The binding site on this peptidylprolyl isomerase from Armatimonadota mixes aromatic and aliphatic side chains with charged and polar ones. A binder must therefore cover nonpolar surface while giving partners to the polar groups it strips of water. A 69-residue minibinder was varied against this site. All structures and binding effects were computed rather than measured, and experiments might disagree.

Target sequence: MLSLIAAAALLAGPQAGAQPYTPTGPKIVVTMTYGKSFEITTDPKASPKTVAHILDLCNRKFYDRQRIHRVESWVTQWGSPASKTEDLKSDAVLSGVSGKQLPFEESQIDFLEGVVGVASTGLQVGGDSQLFILKRDTERLWRSYAVVGKVTQGMDVVRGVQWGDRIATMRVAK

Starting binder sequence: MEMSDEEAERELRRIIRRMRELAEMLRADPNSEEARREFRELKEEQIEFARKYPGMFPPDSGLKFPLDD

Predicted complex (target, then binder):
């Protein structure tokens, strides 16, 4: 009785309204030591506790001088305090966090290019301080990671980030 | 399971599409035991993929996927 047409219609639902994802929360500016910057606009409506944590970490200069420890064709990831000084391939860097694991905050936001999420120890497990930016649409993450927001300026800078690049500052814009 | 990255990505896409479908069914009928069971089974399958192909996910515990707390 249930037809393939009904299943196809349900699968097409996320495109309802054809609205781009436009978060409106506080903005974070990430400036690399070579002078280029990109901007993340946060989404406290999607992940209020996660966004509050990340903003608090920015205000404490937690991300300053950290290095980018993971770059793949589809993702760029940072947020380990050990990356300031330790071998980027070490367990200390790969598993380094601030020490405040959050509850999982689920959203229906699709993981498209430019979306920023928080990494975690497992699917649908709350994260801490490591952030990832998607450089292409990554459907496999659907509802499995908390969404922090979206890159709203400087995606070309994000695409140019290399493994080991250092963050000069990461600040909530005033 | 010895898959190429492209094959693993296709299989994960299949899993996600079915999970989206089941999520809509559960929205319409939250007490559906069969839909909830199938969703849970697919989630377990996704977790096993993440353990086997950790490079396809963003862990903060290294490239391996640790057990949930």
């Amino acid at each position: 009785m249930l037809s393939l047409i009904a299943a196809a219609a349900l699968l097409a639902g996320p495109q309802a309204g054809a609205q781009p994802y436009t978060p409106t929360g506080p903005k974070i500016v990430v400036t690399m030591t070579y002078g280029k910057s990109f901007e993340i606009t946060t989404d406290p409506k999607a992940s209020p506790k996660t966004v509050a944590h990340i903003l608090d970490l920015c205000n404490r200069k937690f991300y300053d001088r950290q290095r980018i420890h993971r770059v793949e064709s589809w993702v760029t990831q940072w947020g380990s305090p050990a990356s300031k000084t330790e071998d980027l391939k070490s367990d200390a860097v790969l598993s380094g966090v601030s020490g405040k694991q959050l509850p999982f905050e689920e959203s229906q936001i699709d993981f498209l290019e430019g979306v920023v999420g928080v990494a975690s120890t497992g699917l649908q497990v709350g994260g801490d301080s490591q952030l990832f930016i998607l450089k292409r649409d990554t459907e496999r993450l659907w509802r499995s990671y908390a969404v922090v927001g979206k890159v709203t300026q400087g995606m070309d800078v994000v695409r140019g980030v290399q493994w080991g690049d250092r963050i000069a500052t990461m600040r909530v814009a005033k | 399971m010895e898959m190429s990255d492209e094959e693993a990505e296709r299989e994960l896409r299949r899993i996600i599409r079915r999970m989206r479908e089941l999520a809509e069914m559960l929205r319409a009928d939250p007490n559906s035991e069969e839909a909830r069971r199938e969703f849970r089974e697919l989630k377990e399958e996704q977790i096993e993929f993440a353990r086997k192909y950790p490079g396809m996910f963003p862990p903060d515990s290294g490239l391996k996927f640790p057990l949930d707390d």

The starting binder met the target with two helices and the loop that followed them. Below, target residues are identified as such, and all others belong to the binder.

## Trial 1: Helix 1 charges and a proline

The predicted effect of R17E/R20L/E21M/P59V was a large decrease in binding from the starting design. R17 and R20 had formed salt bridges with target E139 and D110, respectively, and the loop's P59 backbone had hydrogen-bonded to target Q77. E21 had no stable contact. The variant could not be placed reliably, and although the lost charge pairs were a plausible cause, no change was isolated.

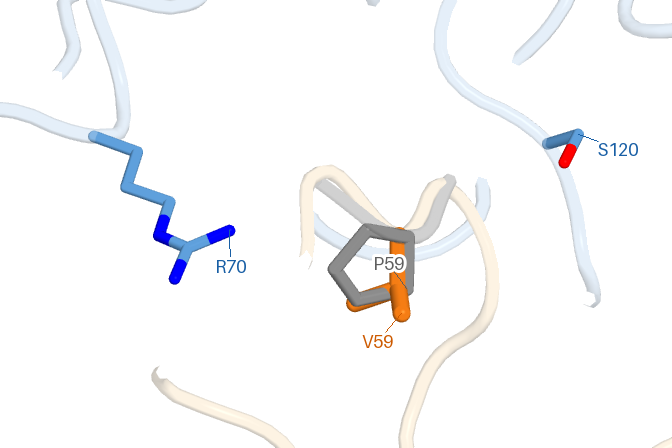
P59V near target R70 and S120, with the old side chain gray, the new one orange and target residues blue. Dashes in these pictures mark polar contacts in a single prediction; a bond that most other predictions lack is treated as absent in the text.

## Trial 2: Valine at position 57

The F57V variant was predicted to bind far worse. In the loop, F57 had rested against target L123, L141 and Y145 while its backbone hydrogen-bonded to target R70. No dependable complex emerged with valine, which was probably too short to fill this hydrophobic patch.

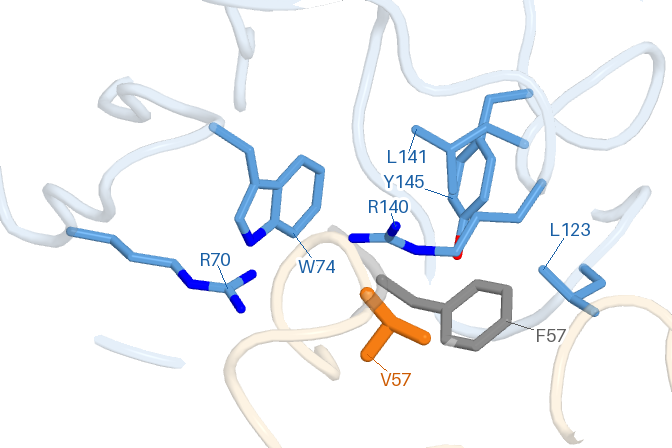
F57V among target R70, L123, L141 and Y145.

## Trial 3: Both helices

When L12H/I16G/R20G/Q46R was introduced, modelled binding declined sharply. L12, I16 and R20 had together covered target E139, R140 and W142, while Q46 in helix 2 had hydrogen-bonded to target S144 and the target R140 backbone. The new binding mode was uncertain. Lost packing and glycine's low helix propensity may both have contributed.

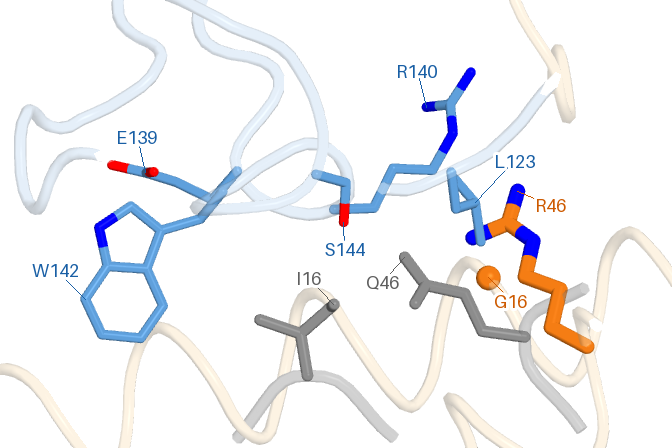
Q46R and I16G with target L123, E139, R140, W142 and S144.

## Trial 4: Position 23 and the loop

With the starting design still the baseline, A23V/G55D/F57V/L63I greatly lowered predicted affinity. A23 had grazed target W142 and R143, and G55, F57 and L63 had all contacted target R70. No reliable arrangement replaced these contacts. F57V alone had caused a large loss, so the other changes could not be judged.

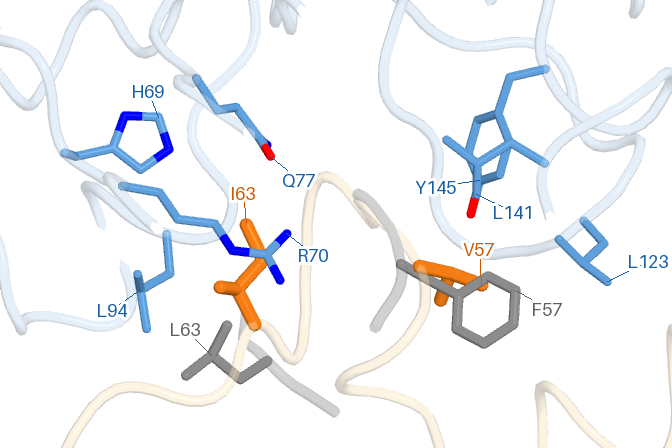
F57V and L63I with target R70, L94, L123, L141 and Y145.

## Trial 5: Glycine at position 16

For I16G, the computed change in binding was negligible. I16 in helix 1 had lain against target E139, R140 and W142, whereas glycine only brushed the first of these. Rearrangements may have compensated: R20 replaced R17 in the salt bridge to target E139, K43 replaced Q46 in bonding to target S144, and F57 reached target R140. The change was not kept.

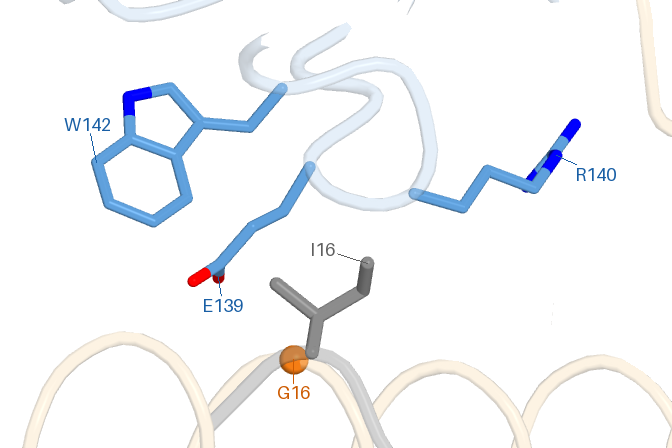
I16G beside target E139, R140 and W142.

## Trial 6: Tyrosine at position 61

The S61Y variant was expected to bind much more weakly. The loop serine had made only glancing contact with target L94, S95 and T121. A bulky ring may not have fitted there, although the variant gave no trustworthy structure to confirm this.

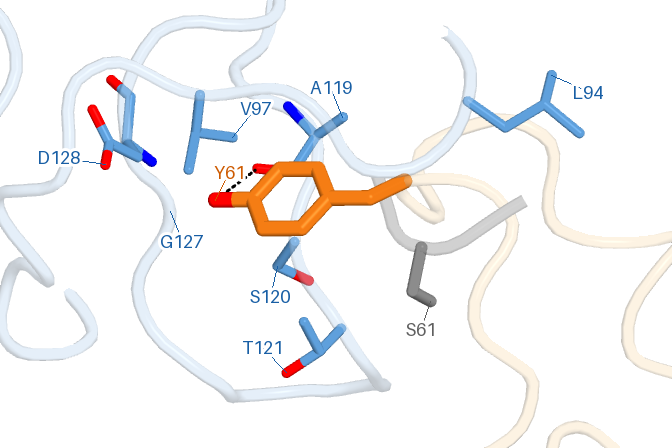
S61Y near target L94, V97, S120 and T121.

## Trial 7: Leucine at position 56

When M56L was introduced, predicted binding improved greatly, making this the best design so far. Both loop residues lay against target R140 and hydrogen-bonded to it through their backbone, so local contacts did not explain the gain. Elsewhere, M19 and F39 gained contact with target W142. The less flexible leucine may have helped seat the helices against that tryptophan.

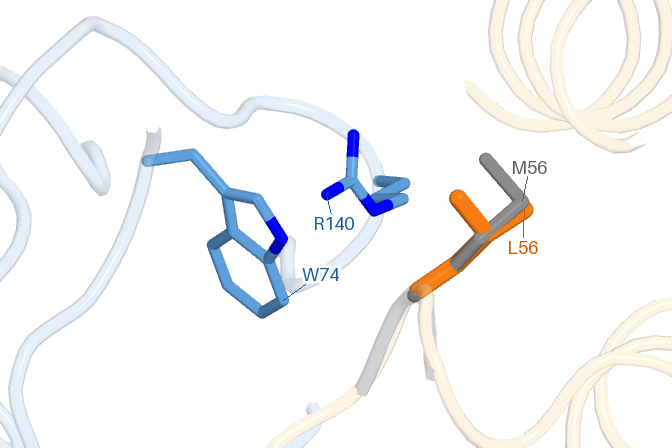
M56L beside target W74 and R140.

## Trial 8: Arginine at position 23

Relative to the M56L design, A23R lowered computed affinity steeply. A23 in helix 1 had by now settled against target W142, but the variant had no well-defined placement. A long cationic side chain may have been crowded there or repelled by target R143.

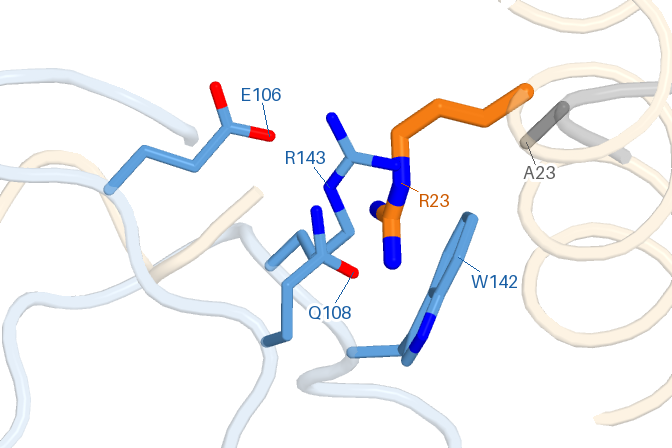
A23R, with the variant laid onto the earlier design's pose, near target E106, Q108, W142 and R143.

## Trial 9: Two arginines and two loop residues

The predicted result of R17K/R27Y/F57Y/P58E was a decrease in binding. The binder adopted a different pose, in which K17 lacked the salt bridge to target E139 and position 27 remained marginal. Y57 retained only target L123. P58 had nestled against target F132, L141 and Y145, whereas E58 found no lasting partner, consistent with a charge being poorly suited to that nonpolar surface. The individual effects were not separable.

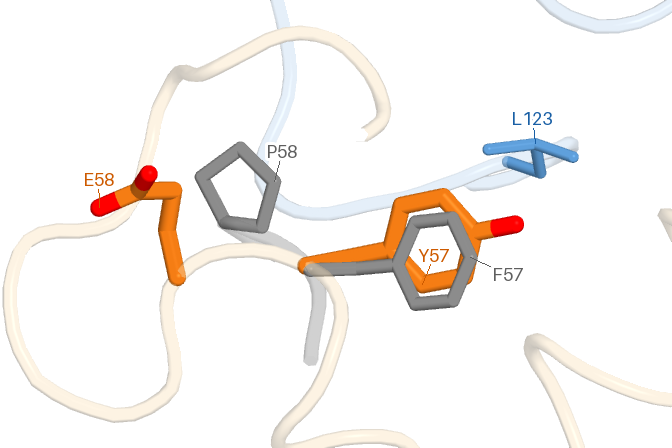
F57Y and P58E near target L123, with the old binder laid onto the new pose.

## Trial 10: Positions 16, 23, 58 and 63

The I16K/A23V/P58I/L63W variant was modelled as binding worse than the best design so far. The pose again differed: K16 lost the isoleucine's contacts, V23 met target E139 instead of target W142, and I58 left the proline's hydrophobic site. W63 gained a backbone hydrogen bond to target Q77 and broad contact including target S95, V97 and T121, which apparently did not offset the losses.

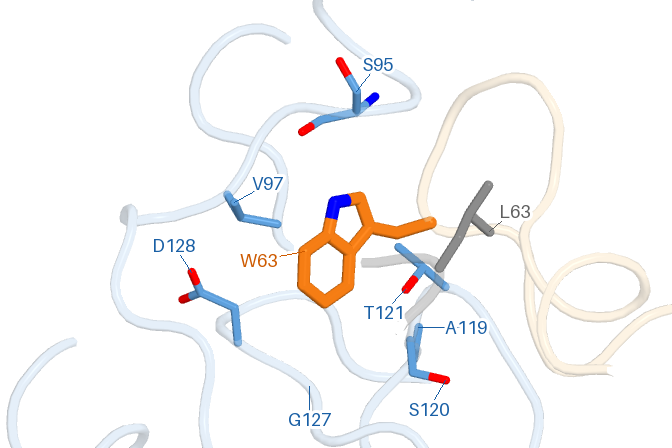
L63W among target S95, V97, S120, T121 and D128, with the old binder laid onto the new pose.

## Trial 11: Alanine at position 63

When L63A was introduced, predicted binding held about steady. L63 had only skimmed target R70 in the M56L design, and alanine made no persistent contact, suggesting that this loop side chain contributed little. Leucine was retained.

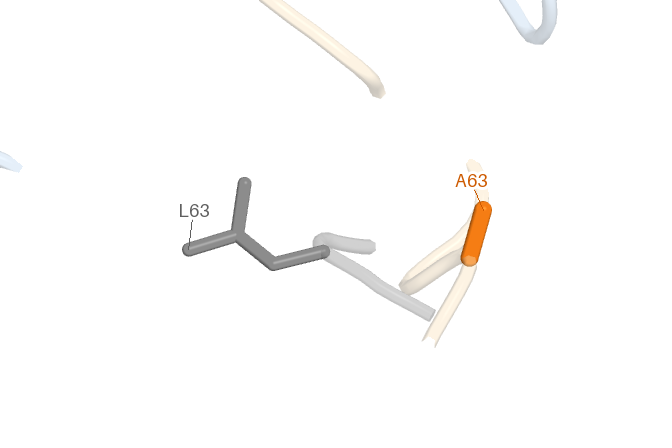
L63A, with the old binder laid onto the new pose and no target residue close enough to draw.

## Trial 12: Valine at position 16

Against the M56L baseline, I16V raised predicted affinity and was carried forward. Valine kept the contacts with target R140 and W142 but gave up target E139, against which R17 now packed. Since glycine had been neutral in the starting design, smaller was not simply better. Valine may have preserved useful packing while leaving its neighbour room.

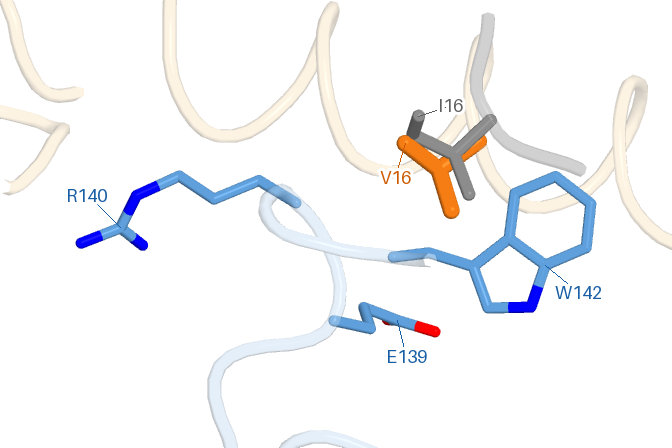
I16V beside target E139, R140 and W142.

## Trial 13: Positions 17, 21, 56 and 60

The computed effect of R17P/E21R/L56V/D60N was a large drop in binding. P17 lost the salt bridge to target E139 and may have distorted helix 1, where R13 and V16 also lost contacts and D5 gained some. Position 21 stayed off the interface, and V56 kept only its backbone bond to target R140. D60 had fitted against target V97, A119, S120 and Q130 and hydrogen-bonded to the target backbone at S120 and T121, whereas N60 bonded to target Y145 instead. Any of these losses could have mattered.

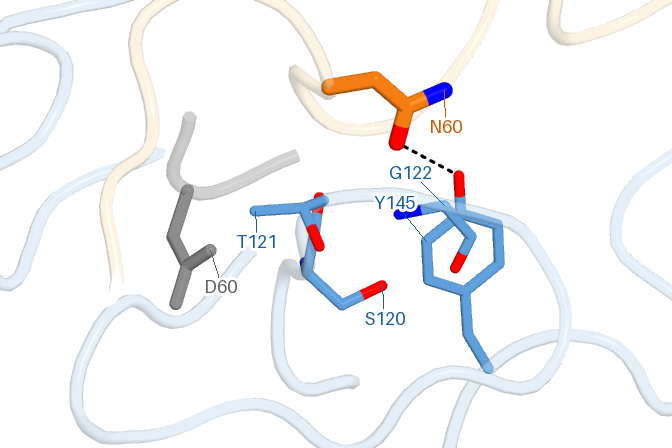
D60N near target S120, T121, G122 and Y145, with the old binder laid onto the new pose.

## Trial 14: Both helices and the loop

The E9D/Q46K/P59L/F65Q variant was predicted to bind better and became the best design so far. K46 kept the glutamine's contacts and added a hydrogen bond to the target W142 backbone, plausibly because its ammonium group suits backbone carbonyls. L59 retained the backbone bond to target Q77 and added packing against target T121. D9 kept only the salt bridge to target R140, losing another to target R136, and Q65 gave up contacts with target T121 and G122. No single change could be credited.

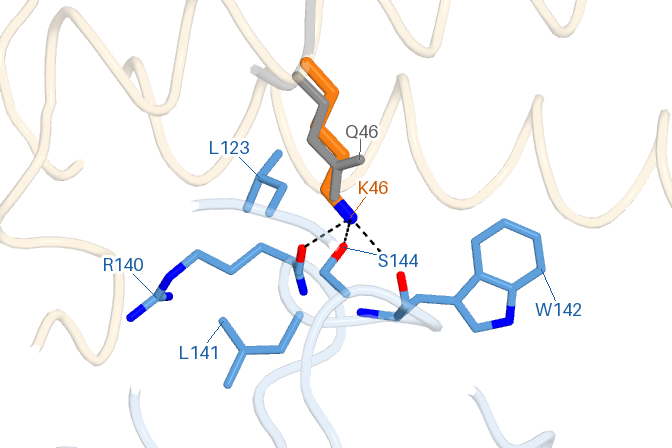
Q46K with target L123, R140, L141, W142 and S144.

## Trial 15: Position 47 and the loop

When I47A/L56F/K64F/D69S was introduced into that design, modelled binding declined. F56 contacted target R140 as leucine had, and F64 leaned on target R70 where lysine had grazed target L94. Position 47 remained marginal and position 69 unengaged. These contacts did not explain the decline.

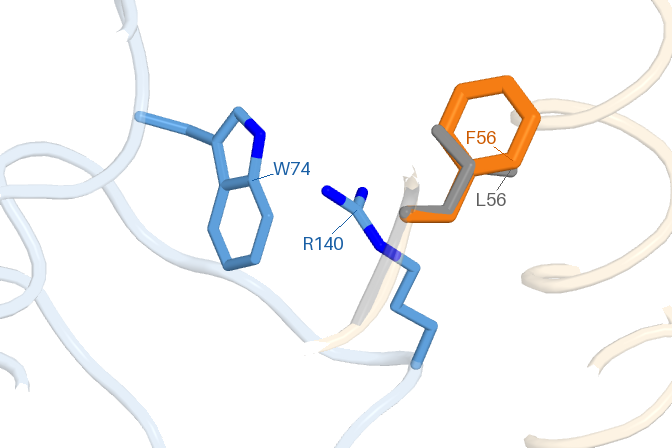
L56F beside target W74 and R140.

## Trial 16: Four hydrophobic positions

Compared with the best design so far, L12F/M19Q/F57A/L67W greatly lowered predicted affinity. A57 kept the backbone bond to target R70 but lost target L123, L141 and Y145. Q19 scarcely reached target W142, F39 lost it, and K46 lost its bond to the target R140 backbone. F12 still met target R140, I47 gained target L123, and W67 remained free. Removal of the F57 ring probably contributed, as in trial 2, but was not isolated here.

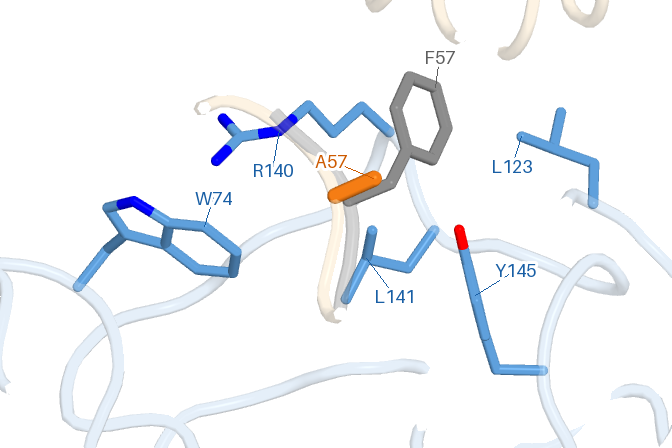
F57A among target W74, L123, R140, L141 and Y145.

## What the target wants

The best design overall came from trial 14. It carried E9D/I16V/Q46K/M56L/P59L/F65Q and was predicted to bind far better than the start.

Final binder sequence: MEMSDEEADRELRRIVRRMRELAEMLRADPNSEEARREFRELKEEKIEFARKYPGLFPLDSGLKQPLDD

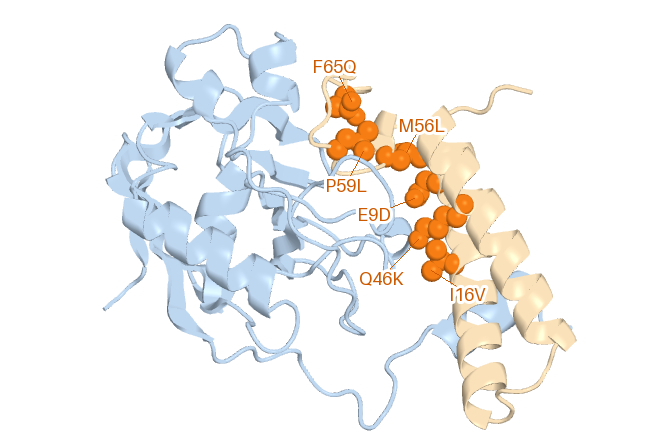
The final complex, with the target pale blue, the binder pale orange and side chains that differ from the start as orange spheres.

In the loop, the predictions favored phenylalanine at 57 against target L123, L141 and Y145, and leucine at 56 against target R140, both supported by single changes. They also favored keeping P58 on the nonpolar surface around target F132 and D60 beside target S120 and T121, although these were changed only in combinations.

In the helices, the predictions favored compact valine at 16, with M19, A23 and F39 completing the nonpolar cover of target W142. The preferred design paired an acid at 9 with target R140, R17 with target E139 and R20 with target D110, and placed a hydrogen-bond donor at 46. The separate value of these polar contacts remained untested.

The predictions disfavored a small side chain at 57, tyrosine at 61 and arginine at 23, as well as combinations that removed the arginine salt bridges of helix 1 or replaced P58.